# Reading the interface between a minibinder and a DUF2383 protein

The starting design is a three-helix minibinder of 63 residues: MTVKEALKKAIDEVAAETDESTSSSEKGRLLLNKVEAIEEKYPDEDPDLIFNIKAYIQIFLLN

Its target is a DUF2383 domain-containing protein from Bacillales, or possibly one domain of it: MDNHSVAKELNKFLKGIYMGIHAYEHFIEKLDDEGVRAEFQRMQQEHKHNAALIAERIQNLGAVPADDEGIAGSIQGYISSLFLPDSQDAIVDKTLTGEDYYAIQMSEENVRGDLDPESRRLVETVLDTDRKHVEYLNTLKGRV

Co-folded model of the target and the binder:
């Protein structure tokens, strides 16, 4: 697979990471529990860090990374403001759904081998972050 | 009208057609129908934006 094809795949992942960062922004604004909100802030910062690593890899492949508003973030933010639930239980469930969905889909595509070894290891780092987030979020459901 | 403007209008329409008793899932279904209509009307405009907005709806509203 050539550098342009790998960069194109990484840009798809990057746009997905941006979608998650925007969802986290909305959830952080709605969470009242200071401890839970702080953990969501930490998880959002980890996604921001991973986005930066993916963007740097795309540059090193000779391509231009999608910007941090790769979707029109105002559209996603508008949807969130009007339609997403704002209770802690609902936020945890929605965050779990999002992390699980992306982790499963990205893990299956990574195994199918469309990426060079260096890019694959980077995506695995992103997926490990998602798995740690799922572990934490599940502890919140256990506390009910 | 651009795809971005059509999307904002669709969002406003769903908000006007629903209320607090309407579930996020029902709002999501209504919005997805309108986004799919926009996609059909403007098939070559901003397909990545349409794809990502549909994915957002499916992940966070319908699930």

All structures and binding effects described here are computed predictions rather than measurements.

Binder helices 1 and 2 lie against a hydrophobic stretch formed by target Ile75, Tyr78, Ile79 and Phe83. Helix 3 runs from a salt bridge between Asp48 and target Lys15 to Phe60, which rests on target Ala23, Phe27 and Gly98. Residues belong to the binder unless labelled as the target's. Each mutant is built on the running best, initially this design.

## 1. Positions 49 and 59

The first mutant has glutamine in place of Leu49, which touches target Ile71 and Ala72, and threonine in place of Ile59, which touches target Tyr101. Predicted binding is greatly diminished. No reliable placement emerges. Both substitutions make hydrophobic contact residues polar, so either could be responsible.

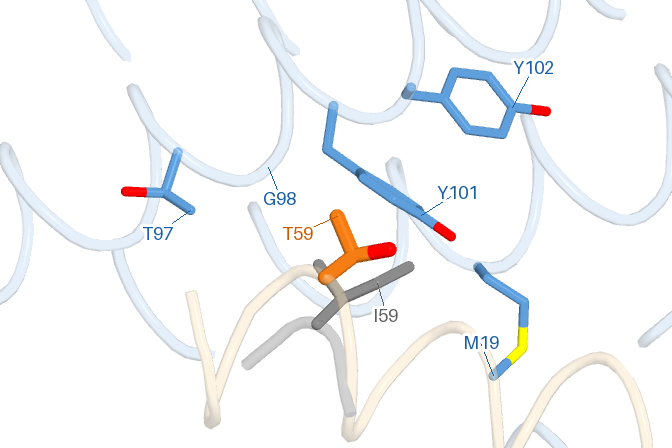
Threonine in place of Ile59 near target Thr97 and Tyr101, with the old side chain gray, the new orange and target residues blue. Throughout, dashed lines are the polar contacts of just the one model drawn; the discussion ignores those that don't recur across predictions.

## 2. Positions 16 and 52

Next comes lysine in place of Ala16, which has no lasting target contact, with glycine in place of Asn52, which grazes target Lys15 and Met19. Binding is tentatively predicted to be unchanged. Lys16 stays clear and Gly52 only brushes target Met19, suggesting there is little to lose here.

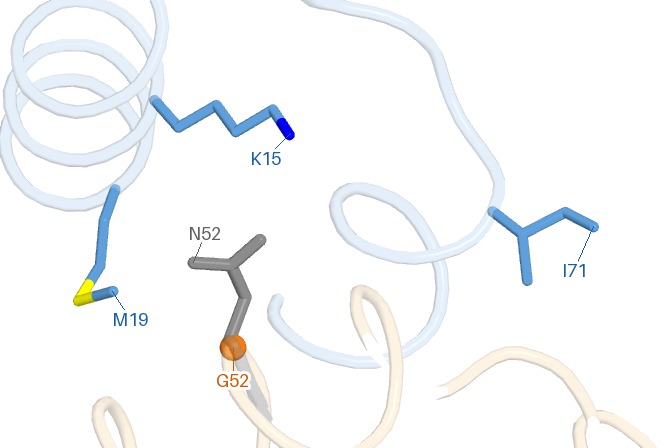
Glycine in place of Asn52, near target Lys15 and Met19.

## 3. Position 60

This mutant puts tyrosine in place of Phe60, whose ring meets target Ala23, Phe27 and Gly98. Per the model, this probably boosts affinity, and it becomes the running best. Tyr60 exchanges target Phe27 for target Met19 and keeps the backbone hydrogen bond with target Lys94. The added hydroxyl may reseat the ring, though it has no evident bonding partner.

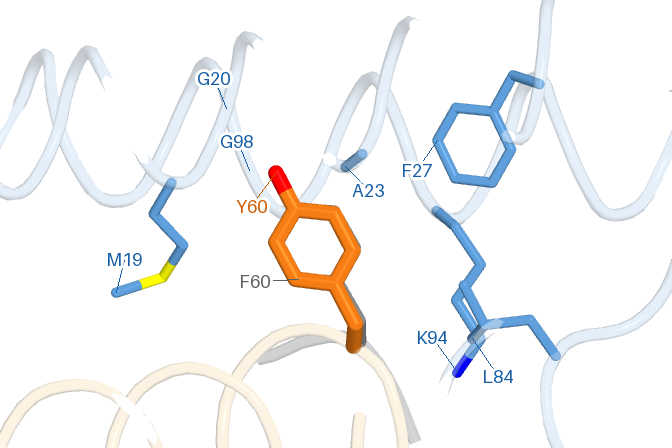
Tyrosine in place of Phe60, among target Met19, Ala23, Phe27 and Gly98.

## 4. Positions 58 and 61

Consider alanine in place of Gln58, which has no steady partner, and phenylalanine in place of Leu61, which touches target Phe83 and Leu84. The predicted effect is an improvement, and both are carried forward. Ala58 stays out of contact, while Phe61 adds target Ile79. Elsewhere, Asn52 gains a backbone hydrogen bond with target Gln76. The larger ring plausibly covers the hydrophobic patch better, but neither substitution is tested alone.

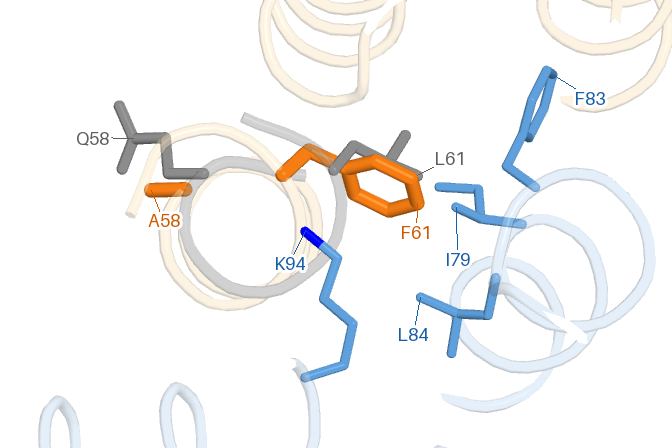
Phenylalanine in place of Leu61 and alanine in place of Gln58, with target Ile79, Phe83 and Leu84.

## 5. Positions 11 and 61

Here tyrosine stands in place of Ile11, which spans target Ile75, Tyr78, Ile79 and Phe83, and leucine in place of Phe61, which covers target Ile79, Phe83 and Leu84. Modelled binding is sharply diminished. Tyr11 trades target Ile75 for target Leu82, Leu61 misses target Leu84, and Asp12 loses its hydrogen bond to target Tyr78. A bulky ring may displace helix 1, compounding the reversal at 61.

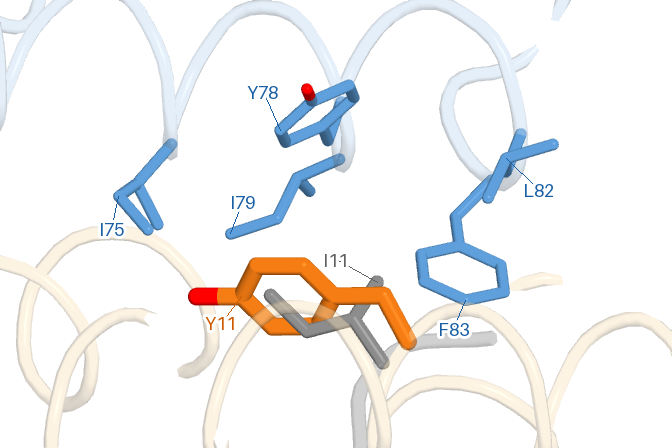
Tyrosine in place of Ile11, beside target Tyr78, Ile79, Leu82 and Phe83.

## 6. Positions 60 and 61

Now take glutamine in place of Tyr60, which contacts target Ala23, Lys94 and Gly98, and serine in place of Phe61, on target Ile79, Phe83 and Leu84. Binding is tentatively predicted to be much reduced. The binder shifts, with Gln60 against target Phe83 and Ser61 scarcely reaching it. Removing both rings probably costs a hydrophobic anchor.

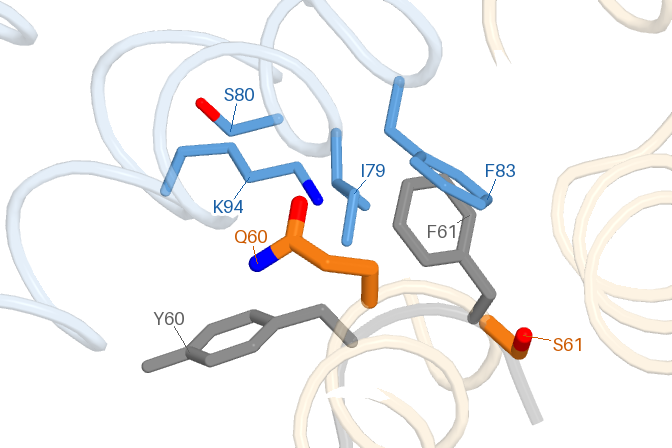
Glutamine in place of Tyr60 and serine in place of Phe61 near target Phe83 and Lys94, with the old binder overlaid on the new pose.

## 7. Position 52

The substitution is methionine in place of Asn52, which has a backbone hydrogen bond with target Gln76. Per the model, affinity probably changes little, so the running best stands. Met52 keeps that bond and reaches target Lys15, Met19 and Ala72, while Ile11 leaves target Ile75. The gain and loss may offset each other.

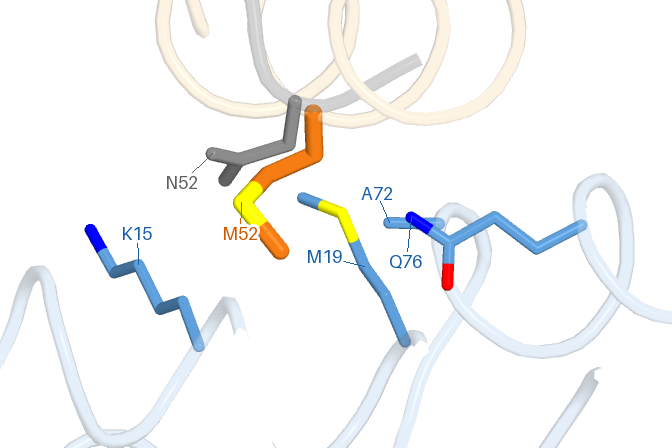
Methionine in place of Asn52, near target Lys15, Met19, Ala72 and Gln76.

## 8. Position 62

This mutant has valine in place of Leu62, a residue just past helix 3 with no persistent target contact. The computed effect on binding is a large reduction. Val62 also lacks a partner, yet Ile11 and Val14 come off target Phe83. Local contacts do not explain the result; a β-branched side chain might disturb the end of the helix.

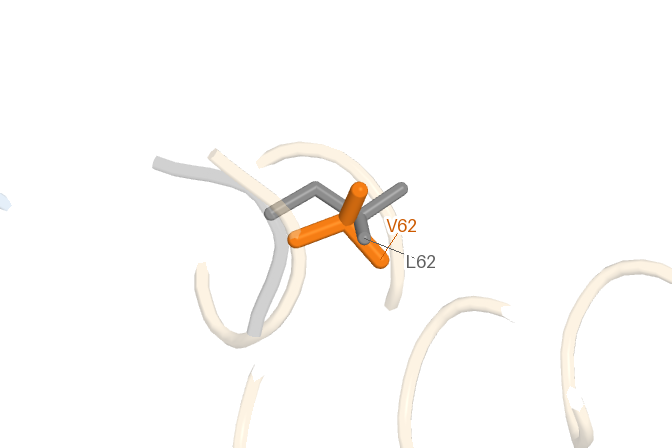
Valine in place of Leu62, with the old binder overlaid on the new pose and no target residue near enough to draw.

## 9. Positions 11 and 31

Tryptophan goes in place of Ile11, on the stretch from target Ile75 to Phe83, and isoleucine in place of Leu31, which touches target Phe83. Predicted binding is severely diminished. The arrangement is too uncertain for contacts to be read. As in mutant 5, a large ring may not fit at 11, although both mutants carry a second substitution.

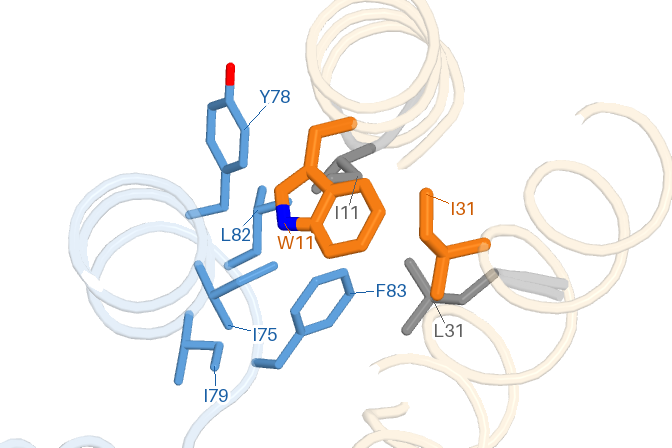
Tryptophan in place of Ile11 and isoleucine in place of Leu31, near target Tyr78, Ile79 and Phe83.

## 10. Positions 52 and 56

Methionine in place of Asn52, the backbone partner of target Gln76, now accompanies serine in place of Tyr56, which lies on target Met19 and Gln76 and hydrogen-bonds to target Ser80. Binding is tentatively predicted to improve, making this the running best.

Met52 meets target Lys15, Met19 and Ala72, and Ser56 hydrogen-bonds to target Gln76. Asp46 gains a salt bridge to target Lys15 and Phe51 reaches target Tyr101, while Ile11 and Val14 release target Phe83. Since Met52 alone is neutral, the serine matters, by itself or in partnership. Removing the ring may let helix 3 settle differently.

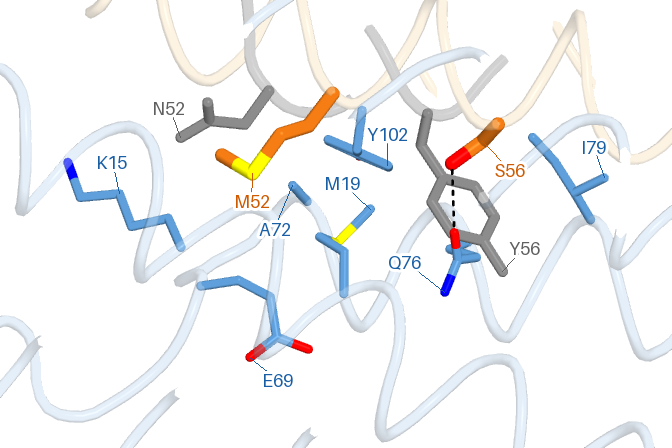
Serine in place of Tyr56 and methionine in place of Asn52, with target Lys15, Met19, Ala72 and Gln76.

## 11. Positions 52 and 60

Asparagine returns in place of Met52, which touches target Lys15, Met19 and Ala72, and phenylalanine in place of Tyr60, now seated among target Phe27, Gln76, Ile79, Ser80 and Leu84. Per the model, this probably lowers affinity greatly. Asn52 keeps only target Met19, and Phe60 loses target Phe27 and Gln76 while picking up target Phe83. Both the long side chain and the hydroxyl may support the new seating.

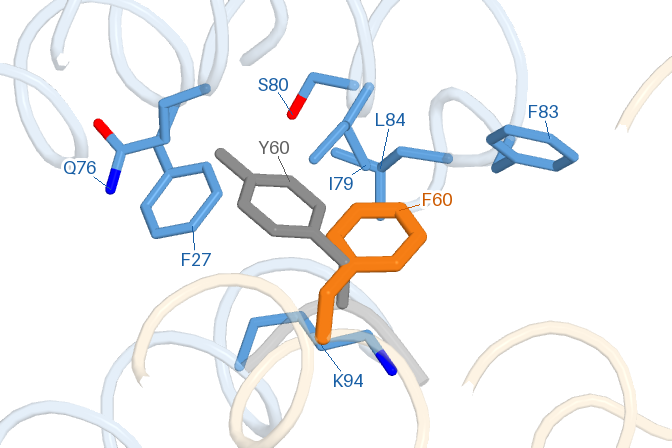
Phenylalanine in place of Tyr60, among target Phe27, Gln76, Ser80 and Phe83.

## 12. Positions 3 and 4

Tyrosines are put in place of Val3, which skims target Ile71, and Lys4, which rests on it. Against the running best, the predicted effect is a large reduction. Tyr3 finds no steady partner, and Tyr4 spreads over target Ile71, Ser74 and Ile75. However, Ala55 loses target Tyr102 and Ile59 loses target Thr97, so packing here may come at the expense of helix 3.

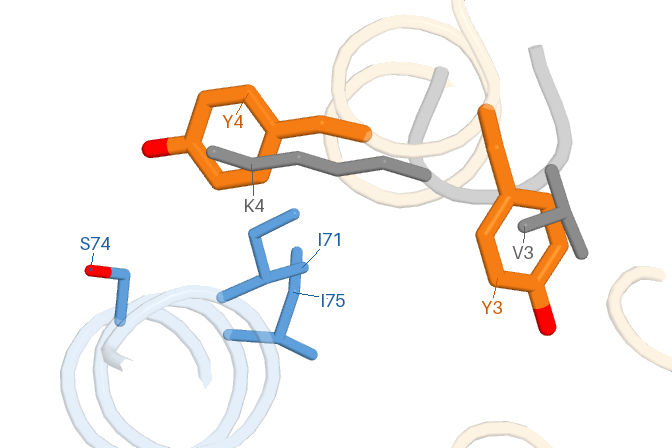
Tyrosines in place of Val3 and Lys4, near target Ile71, Ser74 and Ile75.

## 13. Position 15

This mutant carries methionine in place of Ala15, which only just reaches target Phe83. Predicted binding is about the same, and the substitution is not kept. Met15 does lie against that ring, but a contact at the rim probably adds little.

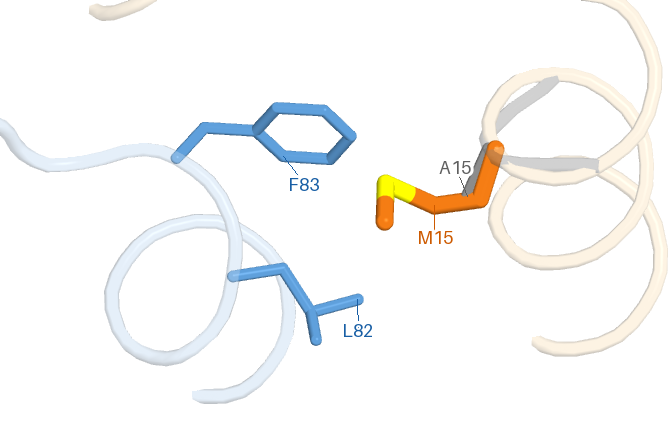
Methionine in place of Ala15, beside target Leu82 and Phe83.

## 14. Positions 48 and 61

Take glutamate in place of Asp48, which touches target Lys12 and pairs with target Lys15, and leucine in place of Phe61, on target Ile79 and Phe83. Binding is tentatively predicted to fall steeply. Glu48 keeps its salt bridge but leaves target Lys12, and Asp46 loses its own bridge. Leu61 slides from target Ile79 to target Leu84. The longer acid, the missing ring or both could be at fault.

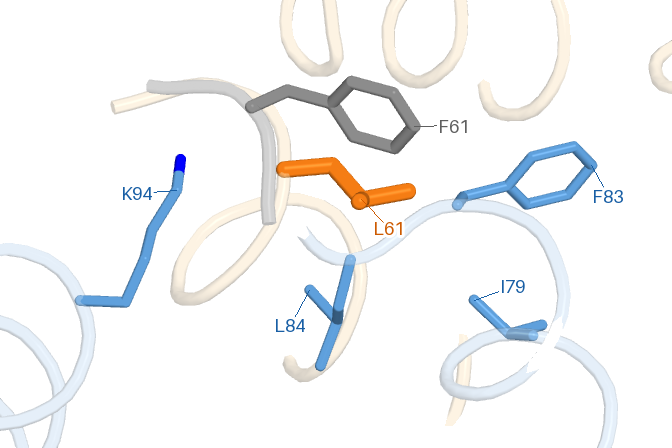
Leucine in place of Phe61, near target Ile79, Phe83 and Leu84.

## 15. Positions 53 and 55

Next is methionine in place of Ile53, on target Ala72 and Ile75, with tyrosine in place of Ala55, on target Tyr101 and Tyr102. The model suggests much lower affinity. Met53 moves to target Ile79 and Tyr55 adds target Met19, but Ser56 loses its hydrogen bond to target Gln76. The extra bulk may wedge helix 3 out of position.

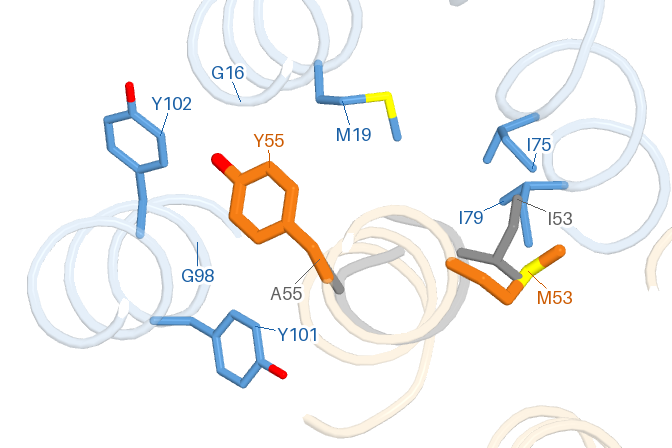
Tyrosine in place of Ala55 and methionine in place of Ile53, with target Met19, Ile79, Tyr101 and Tyr102.

## 16. Positions 12 and 51

Leucines stand in place of Asp12, which hydrogen-bonds to target Tyr78, and Phe51, which contacts target Tyr101, Tyr102 and Gln105. The computed effect on binding is a large reduction. Leu12 still touches target Tyr78, but its side chain cannot hydrogen-bond, and Leu51 falls out of steady contact. Either loss could account for the result.

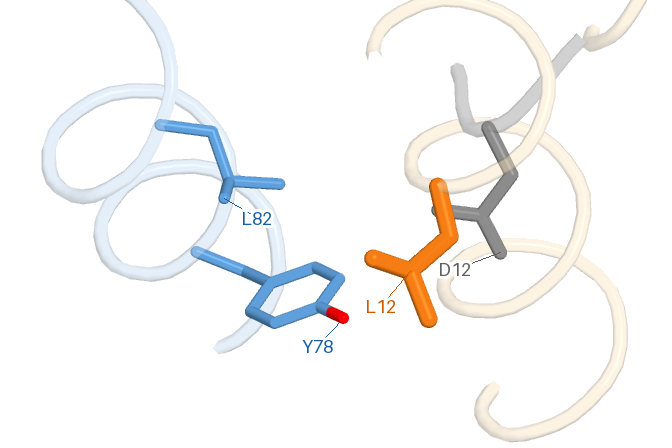
Leucine in place of Asp12, beside target Tyr78 and Leu82.

## 17. Position 59

Here tyrosine is in place of Ile59, which sits against target Lys94, Thr97 and Gly98. Predicted binding is greatly diminished. Tyr59 lies on target Gly98 and Tyr101, while Phe51 loses that tyrosine and Asp46 loses its salt bridge. The ring is probably too large for so close an approach to the target helix.

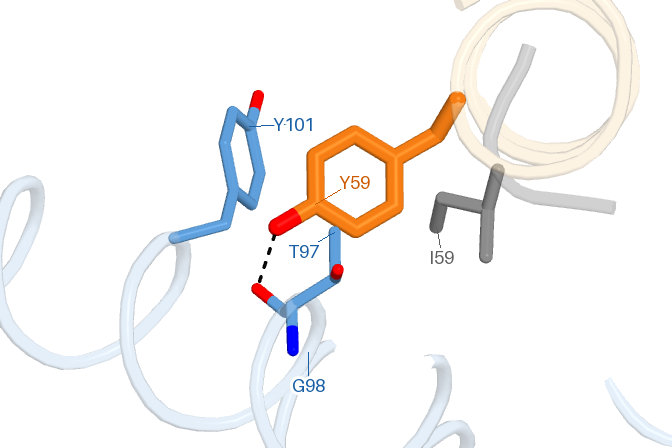
Tyrosine in place of Ile59 near target Thr97, Gly98 and Tyr101, with the old binder overlaid on the new pose.

## 18. Positions 54 and 60

This mutant has arginine in place of Lys54, which grazes target Tyr101, and tryptophan in place of Tyr60, among target Phe27, Gln76, Ile79, Ser80 and Leu84. Binding is tentatively predicted to be much reduced. Arg54 holds no contact. Trp60 keeps the tyrosine's neighbours, but Asp46, Asp48 and Phe51 lose target Lys15, Lys12 and Tyr101, respectively. The larger ring may tilt helix 3, though the arginine could contribute.

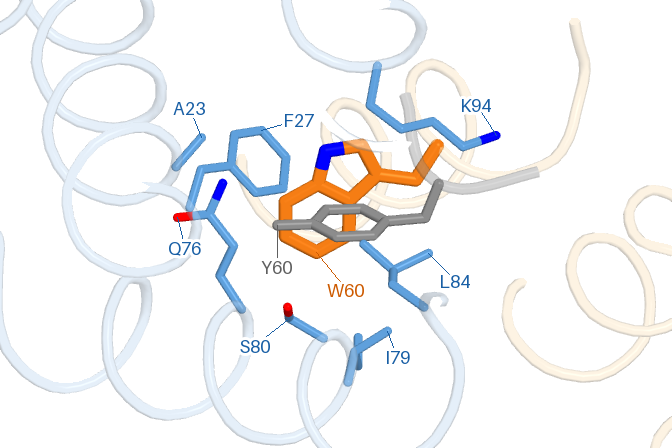
Tryptophan in place of Tyr60, among target Phe27, Gln76, Leu84 and Lys94.

## The best design and what the predictions favor

Mutant 10 is the overall best, with a confidently modelled interface and far better predicted binding than the start. It carries Met52, Ser56, Ala58, Tyr60 and Phe61: MTVKEALKKAIDEVAAETDESTSSSEKGRLLLNKVEAIEEKYPDEDPDLIFMIKASIAIYFLN

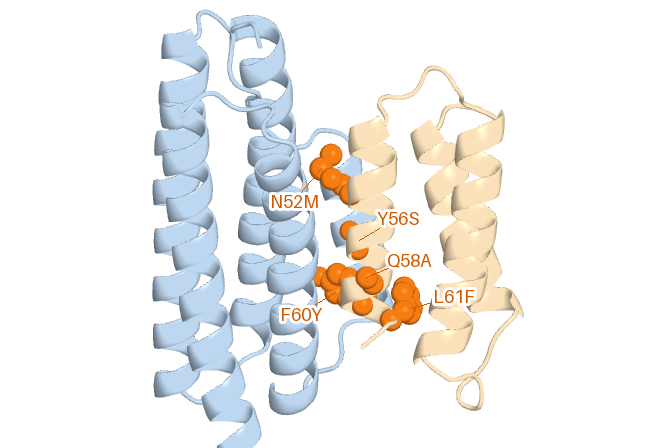
The whole final complex, with the target pale blue, the binder pale orange and side chains that differ from the start as orange spheres.

The predictions favor an interface carried mainly by helix 3. Tyrosine is preferred at 60, in a site that mixes hydrophobic and polar groups. Evidence from paired substitutions points to phenylalanine at 61 against target Ile79 and Phe83, and to methionine at 52 together with a small hydrogen-bonding serine at 56, facing target Gln76. It also supports keeping aliphatic side chains at 49, 53 and 59, and an aromatic at 51 and a small residue at 55 against target Tyr101 and Tyr102.

Around this core, the favored design has aspartates at 46 and 48 for target Lys15, and isoleucine at 11 and a hydrogen-bond acceptor at 12 for target Tyr78.

The predictions disfavor tyrosine at 59 and valine at 62. With less certainty about individual causes, they also discourage large rings at 3, 4, 11 and 55, tryptophan at 60, and small or flexible polar residues at the hydrophobic anchors. Added bulk is best avoided wherever it gains local contact while unseating helix 3.